# Tuning a nanobody against a YbaK domain protein

The starting design is a nanobody that sets CDR2 against a partly hydrophobic patch on its target, while CDR3 reaches nearby loops and acidic side chains. The target is a YbaK/aminoacyl-tRNA synthetase-associated domain-containing protein from Bacillota.

Target sequence: MNKTEIYQYLTENNIWYEITKHEAVYNMEELKAVELPYPEWDAKNLFVRDDKKRNYYLITVKGEKRVDLKEFRKQNGLRNLSFASEADLMEYMRLTPGAVSPLGLLNDPEHQVQFYLDAELAGNKIGVHPNDNTATVWMETDDLIKLIQNNGNEVHVVNI

Starting nanobody: QVQLVESGGGLVQAGGSLRLSCTASGRTSDISVMAWFRQAPGKERDRVSAIILFLNATWYHDSVKGRFTISRDNAKNTVYLQMNSLKPEDTAVYYCAAKLPFRPNGVPREYYWGQGTQVTVSS

This is the structural model for those sequences.
């Protein structure tokens, strides 16, 4: 799904969303320069893999949070983790760097990427890219969880 | 519409325990999240705990983690907040809140609020 297909999908599912258009951004620091309607709910997304390159995870937290991958993997009973490659990102989610988003899990036809969401975001808004780093989509976190569950991906809402 | 009624507040000594209850009525099958907020005098209303009903996932603010436990009883449409090891800084009005599924006309979902229950922790 590209940006337009994401908007159409959200509309068809009767999901509230709001769009902030901006120049292409590649990290949270560049996004801070953009005037955002809900800056505290902008999310950071980490695409990681285990040391066997067999399991892939998308970790989503509030943008100002730092994620300690060693603690994360211990708390969740996982193997050692490292960032997945740009080739992995294209293979599993059809995304380029800078556009990493939980909405990219809708492009995972085999449901291989597991979604880990920080429980702090539950019951709140979330800002994520619509698979395109020239916009931020604001939606209800709980609707995002349901979309990803309905796509067939394994979803974990835990403290991160 | 959903209505939320809190109970279980009161006066307790520091180190004590209280259990708050929140009973939901109305269109309760559509609730996605129930949460406890608290508001001390002169402060903003802050979320202290939440439960995502369809996942049974829970969240706690760092200030209450390890001391407070959120749980639910689906048969009674009731969510509880067990508050242990209470401190004077836990003194606040505690509000139950529920996140409803859909609001038409493209607006974000809003919390529905109970009327609140006073918790006072004496030193």
């Amino acid at each position: 799904m590209n940006k337009t297909e994401i908007y159409q999908y959200l509309t068809e599912n009767n999901i509230w969303y709001e769009i902030t258009k901006h120049e292409a951004v590649y990290n949270m620091e560049e996004l801070k320069a953009v005037e955002l309607p809900y800056p505290e709910w902008d999310a950071k997304n980490l695409f990681v893999r285990d040391d066997k390159k067999r399991n892939y995870y998308l970790i989503t937290v509030k943008g100002e949070k730092r994620v300690d991958l060693k603690e994360f993997r211990k708390q969740n009973g996982l193997r050692n983790l490292s960032f997945a490659s740009e080739a992995d990102l294209m293979e599993y989610m059809r995304l380029t760097p800078g556009a990493v988003s939980p909405l990219g899990l809708l492009n995972d036809p085999e449901h291989q990427v597991q979604f880990y969401l920080d429980a702090e975001l539950a019951g709140n808004k979330i800002g994520v890219h619509p698979n395109d780093n020239t916009a931020t989509v604001w939606m209800e976190t709980d609707d995002l969880i349901k979309l990803i569950q309905n796509n067939g991906n394994e979803v974990h809402v835990v403290n991160i | 519409q959903v209505q939320l009624v809190e109970s279980g507040g009161g006066l307790v000594q520091a180190g004590g325990s209280l259990r708050l209850s929140c009973t939901a009525s109305g269109r309760t099958s559509d609730i996605s999240v129930m949460a406890w907020f608290r508001q001390a005098p002169g402060k903003e209303r802050d979320r202290v705990s939440a439960i995502i009903l369809f996942l049974n996932a829970t969240w706690y603010h760092d200030s209450v983690k390890g001391r407070f436990t959120i749980s639910r009883d689906n048969a009674k449409n009731t969510v509880y907040l067990q508050m242990n090891s209470l401190k004077p800084e836990d003194t606040a009005v505690y509000y139950c809140a529920a996140k409803l599924p859909f609001r038409p006309n493209g607006v974000p979902r809003e919390y529905y609020w109970g009327q609140g229950t006073q918790v006072t922790v004496s030193s």

Numbering runs sequentially along each chain rather than by an antibody scheme. In CDR2, I52 and W59 cover target A119, E120 and A122, while F54, L55 and A57 meet target I145, K146 and V157. In CDR3, K99 and R109 form salt bridges with target E140 and D143, respectively.

All structures and binding effects here are computed, and none has been tested in the lab.

## 1. A57N+R109N

Q: Binder A57 rests on target V157, and R109 pairs with target D143. What happens when both become asparagine?

A: The mutant underperforms the starting design in silico. N57 hydrogen-bonds to the V157 backbone, and N109 keeps the contacts with target E140, but the D143 salt bridge disappears. Losing that charge pair may be the cost, though the two replacements cannot be separated here.

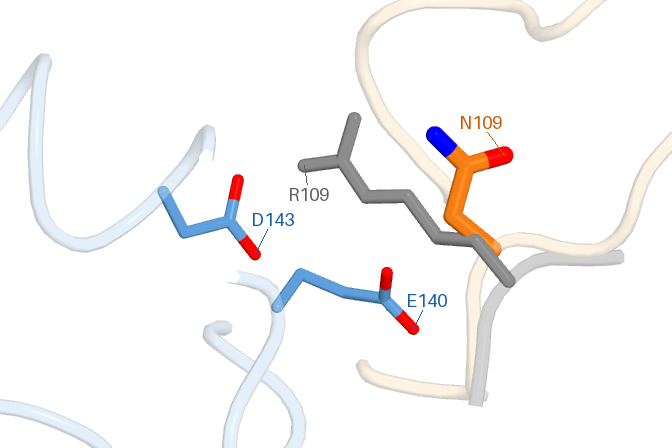
R109N beside target E140 and D143, with the old side chain gray, the new one orange and target residues blue. Dashes in these pictures mark polar contacts in a single prediction; the text counts only contacts that most of the models share.

## 2. A57V

Q: Binder A57 offers target V157 just a methyl group. How does valine compare?

A: It outperforms the starting design in silico, and this mutant becomes the current lead. V57 only grazes target A119 and V157, while binder S32 and V33 loosen their contacts. A larger nonpolar group may suit this patch, but the contacts do not explain the gain.

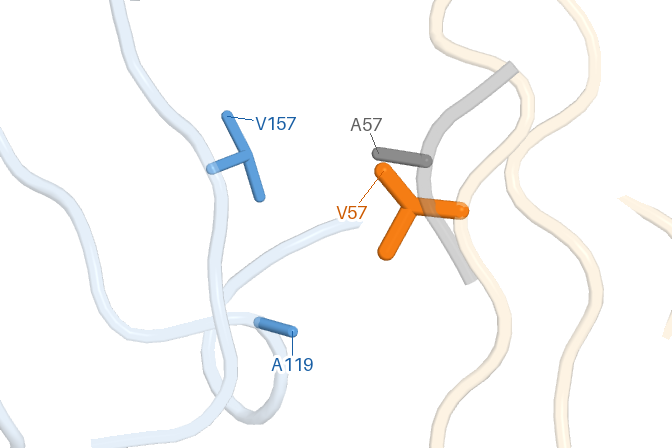
A57V with target A119 and V157.

## 3. L55Q

Q: Binder L55 lies against target I145 and V157. What does a polar glutamine do there?

A: L55Q outperforms the current lead in silico and is carried forward with A57V. Q55 keeps the V157 contact, binder V57 settles against V157 too, and the binder's T58 backbone hydrogen-bonds to target N159. Binder F54 lets go of target K146, and binder P104 of target N14. The benefit may come from how CDR2 reseats.

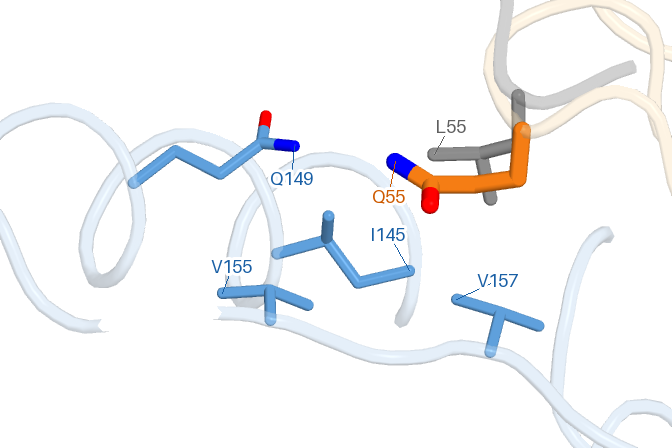
L55Q among target I145, Q149, V155 and V157.

## 4. G106D

Q: G106, in CDR3, skims target W16. What follows from giving it an acidic side chain?

A: In silico, the mutant underperforms the current lead. D106 makes only glancing contact with target N14 and W16, so it may be bringing a charge to the interface without a partner.

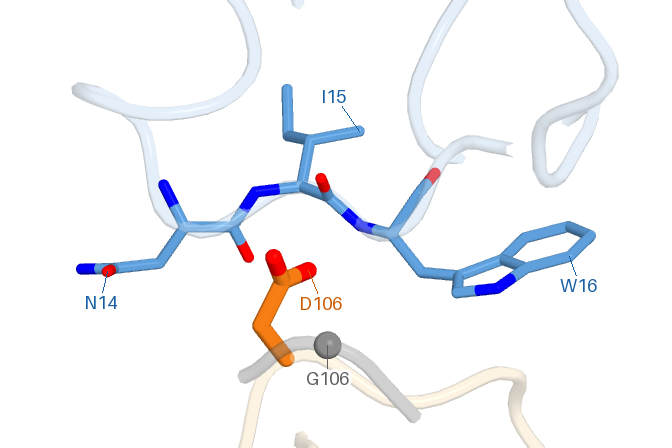
G106D near target N14, I15 and W16.

## 5. S32R

Q: S32, in CDR1, sits just within reach of target D142. How does arginine fare beside that acid?

A: It underperforms the current lead by a wide margin in silico. R32 still only brushes D142 and forms no salt bridge. Nearby opposite charges do not always pair, although that alone does not account for so large a drop.

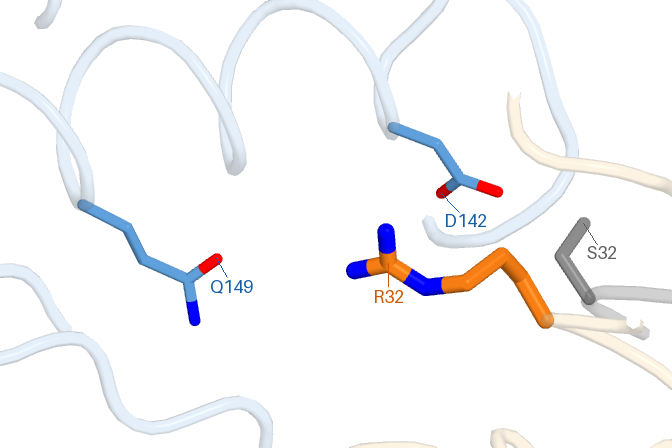
S32R with target D142 and Q149.

## 6. G106Y

Q: What if binder G106, in light contact with target W16, becomes tyrosine?

A: The mutant ties roughly with the current lead in silico and is not kept. Y106 lies against target T11 and N14, hydrogen-bonding to N14 and to the T11 backbone. These gains may be offset by the loss of glycine's flexibility.

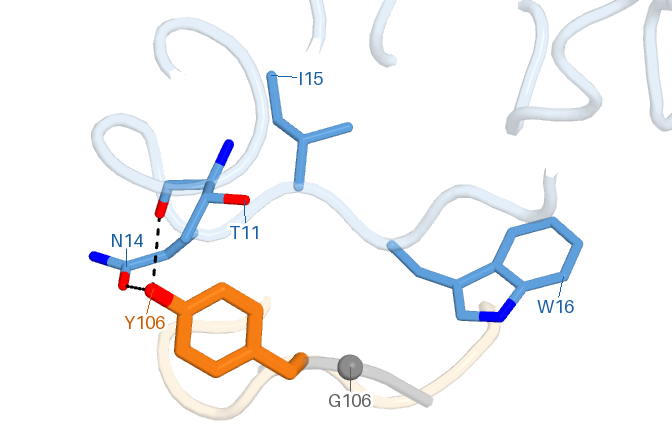
G106Y alongside target T11, N14, I15 and W16.

## 7. F54H+W59L

Q: Binder F54 covers target I145, and W59 spans target A119 and E120. What do histidine and leucine do in their places?

A: The pair heavily underperforms the current lead in silico. The nanobody can no longer be placed reliably, so there are no new contacts to read. Reduced hydrophobic surface in CDR2 is a plausible cause, with each replacement's share unknown.

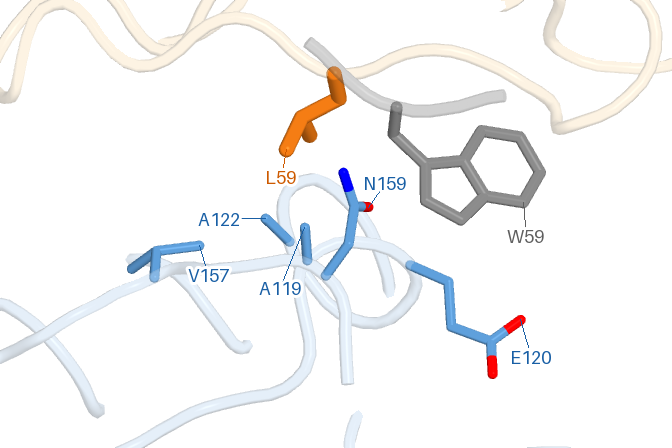
W59L with target A119, E120, A122, V157 and N159.

## 8. V57I+Y111T

Q: Binder V57 leans on target V157, and Y111 hydrogen-bonds to the backbone of target G123. What comes of enlarging the first and shrinking the second?

A: This mutant underperforms the current lead sharply in silico, and its modelled position is uncertain. Threonine may be too short to reach G123, or isoleucine may crowd CDR2.

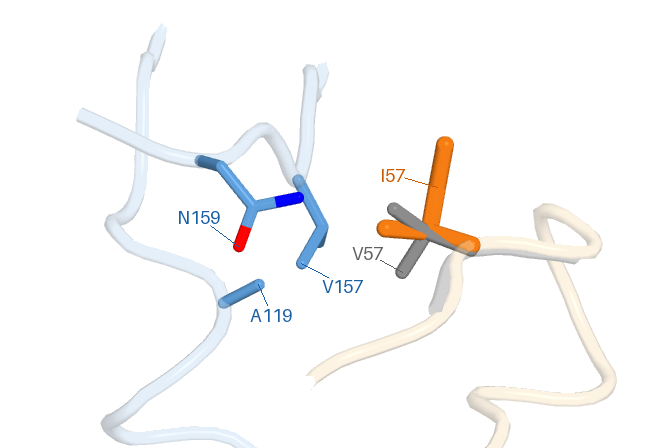
V57I near target A119, V157 and N159.

## 9. G106I

Q: Binder G106 lies at the edge of target W16. How does a branched hydrophobic residue do there?

A: G106I underperforms the current lead in silico. Contact with W16 stays marginal, so isoleucine probably restricts the loop while offering little in return.

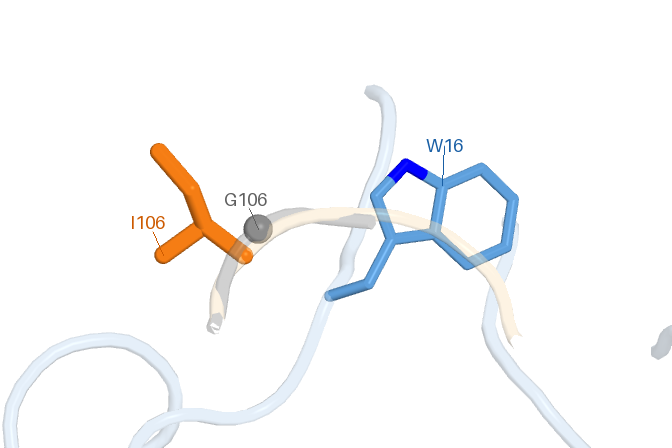
G106I next to target W16.

## 10. G106A+P108H

Q: Binder G106 grazes target W16, and P108 sits against it. What is the effect of alanine and histidine together?

A: They underperform the current lead in silico. Yet A106 meets target N14 with a backbone hydrogen bond, and H108 keeps W16 while hydrogen-bonding to target K125 and E140. The added contacts do not explain the result, though losing proline's hold on the loop shape might.

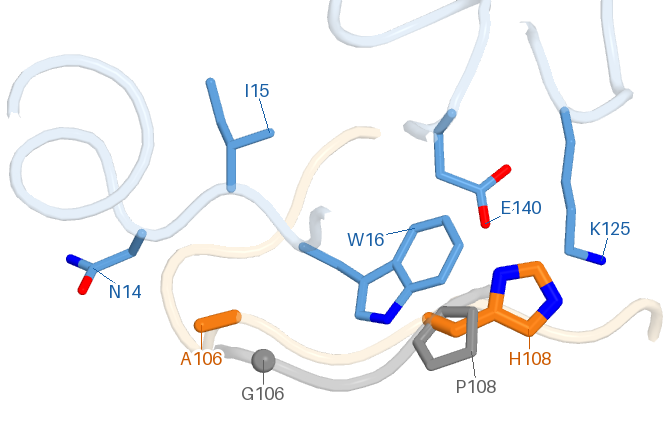
G106A+P108H with target N14, I15, W16, K125 and E140.

## 11. W59V

Q: Binder W59 lays its ring across target A119 and E120. What happens with valine as the only replacement?

A: The mutant greatly underperforms the current lead in silico, and no dependable binding arrangement emerges. Valine is hydrophobic but much smaller, which suggests that this site needs tryptophan's broad face.

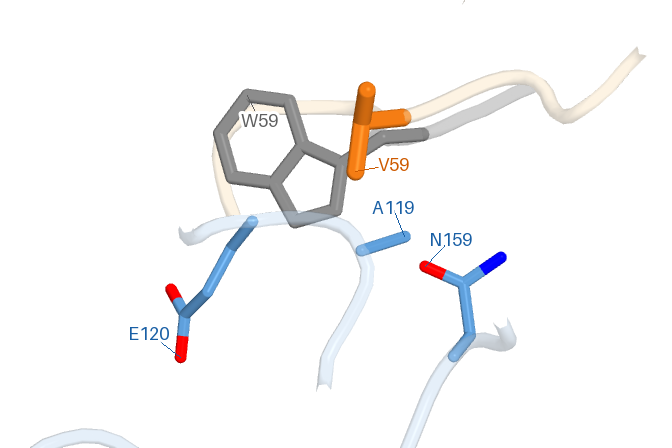
W59V beside target A119, E120 and N159.

## 12. Q55D+P108A

Q: Binder Q55 contacts target V157, and P108 contacts target W16. How do aspartate and alanine compare?

A: In silico, they underperform the current lead by a large margin. A108 still meets W16, but D55 nearly loses V157. A short, charged side chain may fit that nonpolar patch poorly, and removing the proline could also contribute.

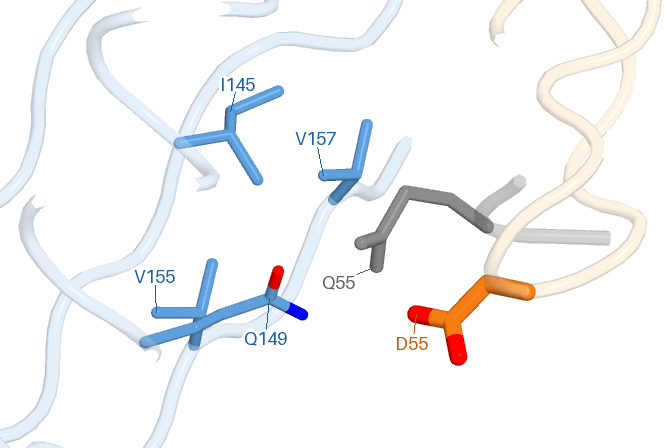
Q55D among target I145, Q149, V155 and V157.

## 13. N105H

Q: Binder N105 makes faint contact with target N14. What does a histidine ring change?

A: N105H underperforms the current lead in silico. H105 sits more firmly against N14, but binder V57 loses its packing with target V157. The local gain may come with a less favorable fit elsewhere.

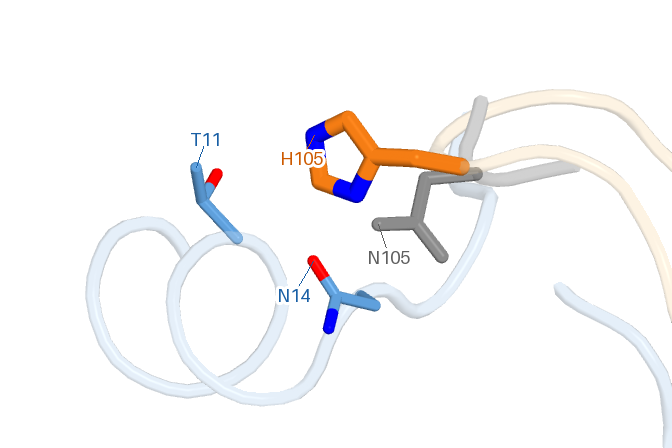
N105H near target T11 and N14.

## 14. G106M

Q: What about a long, flexible methionine at binder G106, which only brushes target W16?

A: It comes out about level with the current lead in silico, so glycine stays. M106 reaches target N14 and Y17. Like tyrosine, it may gain just enough contact to repay the cost of replacing glycine.

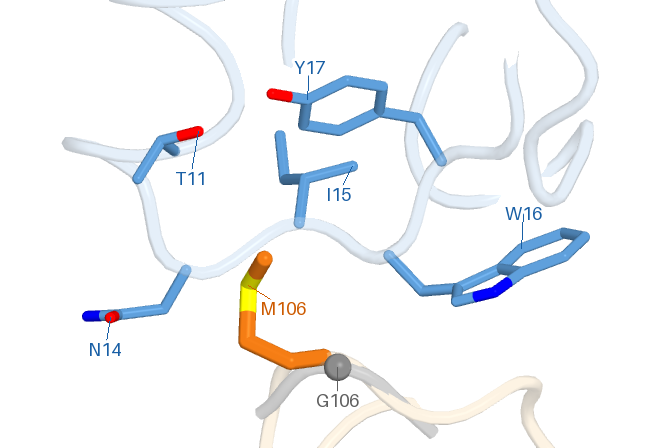
G106M with target T11, N14, I15, W16 and Y17.

## 15. I52R+F54T

Q: Binder I52 rests on target A122, and F54 on target I145. What happens when they become arginine and threonine?

A: The mutant underperforms the current lead severely in silico, with no trustworthy placement on the target. A charge facing A122 and a smaller group facing I145 could each disrupt nonpolar packing.

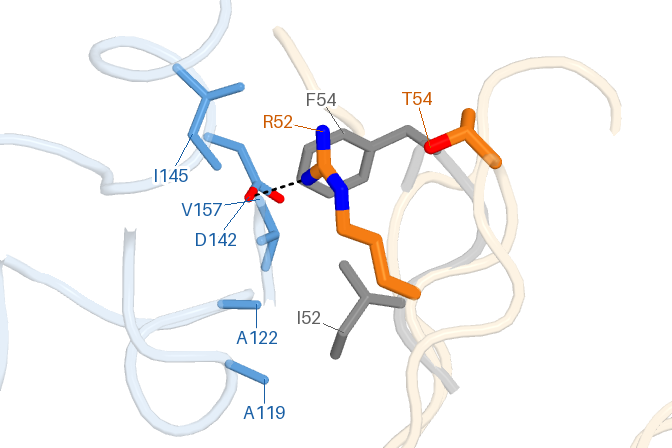
I52R+F54T with target A119, A122, D142, I145 and V157.

## 16. F54S

Q: The ring of binder F54 meets target I145. How does serine alone perform?

A: It underperforms the current lead in silico. S54 finds no lasting contact, and binder V57 shifts from target V157 toward target A119. Serine is probably too small and polar to cover I145.

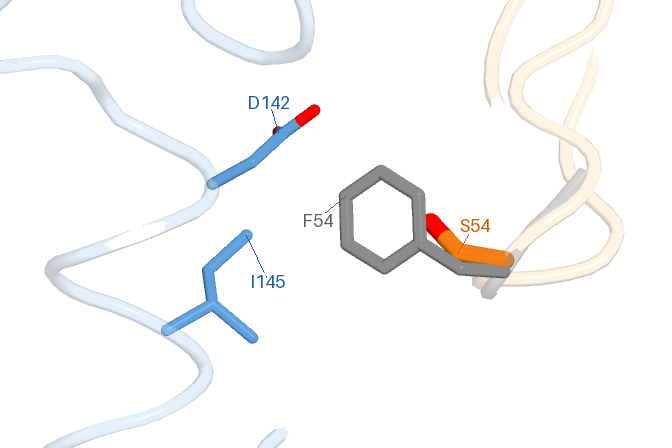
F54S beside target D142 and I145.

## 17. V33I+P101S

Q: V33, in CDR1, lightly touches target G123 and D142, while P101, in CDR3, has no consistent target contact. What do isoleucine and serine bring?

A: The pair strongly outperforms the current lead in silico, and both replacements are kept. I33 skims target A122, G123 and D142, and S101 just reaches target K146. Farther along CDR3, P104 now rests on target I15, and N105 makes a backbone-to-backbone hydrogen bond with target N14, although binder V57 eases off target V157. CDR3 may be settling into a better shape, but neither replacement can be credited alone.

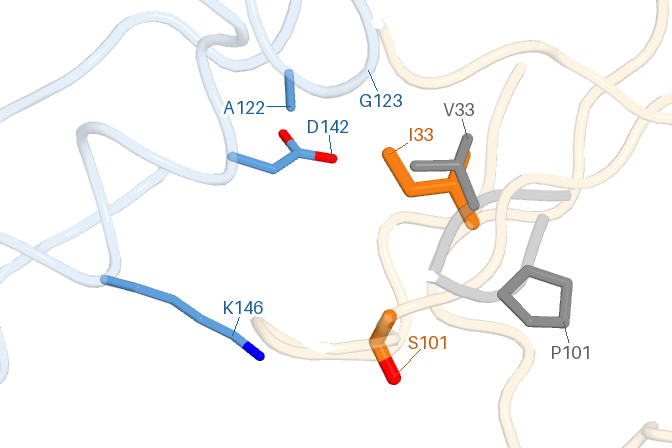
V33I+P101S with target A122, G123, D142 and K146.

## 18. R109V

Q: Binder R109 forms a salt bridge with target D143 and a backbone hydrogen bond to target E140. What does valine do here?

A: R109V underperforms the current lead in silico. V109 still touches E140 but loses both polar interactions. Binder R103 pairs with D143 instead, while the P104 contact and the N105 backbone bond are lost. Since the mutant carrying R109N also fell behind, arginine probably helps anchor CDR3.

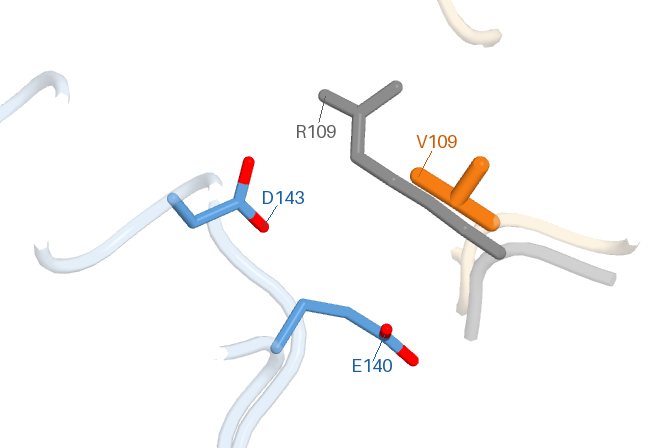
R109V beside target E140 and D143.

## The resulting design

The best design overall is mutant 17, which carries V33I+L55Q+A57V+P101S. It far outperforms the starting nanobody in silico, and its interface is predicted with confidence.

Final sequence: QVQLVESGGGLVQAGGSLRLSCTASGRTSDISIMAWFRQAPGKERDRVSAIILFQNVTWYHDSVKGRFTISRDNAKNTVYLQMNSLKPEDTAVYYCAAKLSFRPNGVPREYYWGQGTQVTVSS

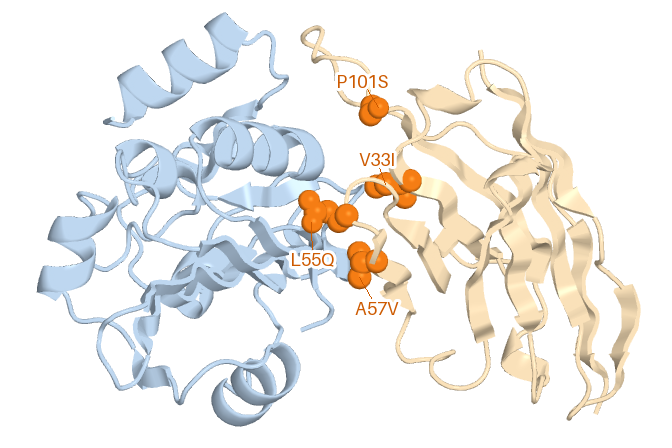
The whole final complex, with the target pale blue, the binder pale orange and side chains that differ from the start as orange spheres.

## What this target wants from a binder

The predictions favor a hydrophobic CDR2 with large aromatic side chains: W59 over target A119 and E120, and F54 against target I145 and D142. Shrinking either lowers predicted binding. Binder I52 covers target A122, though it is never replaced alone. Nearby, valine is preferred to alanine at binder position 57, and glutamine to leucine at 55.

In CDR3, the models favor positive charges positioned to pair with the target's acids: R109 with D143, and K99, which is never varied, with E140. Binder P108 rests on target W16, while Y111 and framework R47 hydrogen-bond to the target backbone between E120 and G123. Isoleucine at binder position 33 together with serine at 101 gives a large predicted gain, possibly by fitting CDR3 against target N14 and I15. Glycine is enough at binder position 106, where no replacement tried improves on it.

The predictions argue against arginine at binder position 32, histidine at 105, aspartate or isoleucine at 106, and the loss of R109. Paired replacements also cast doubt on arginine at 52, aspartate at 55, and the removal of P108 or Y111. Extra contacts alone are a poor guide here: the favored designs keep the aromatic and charged anchors and adjust the residues around them.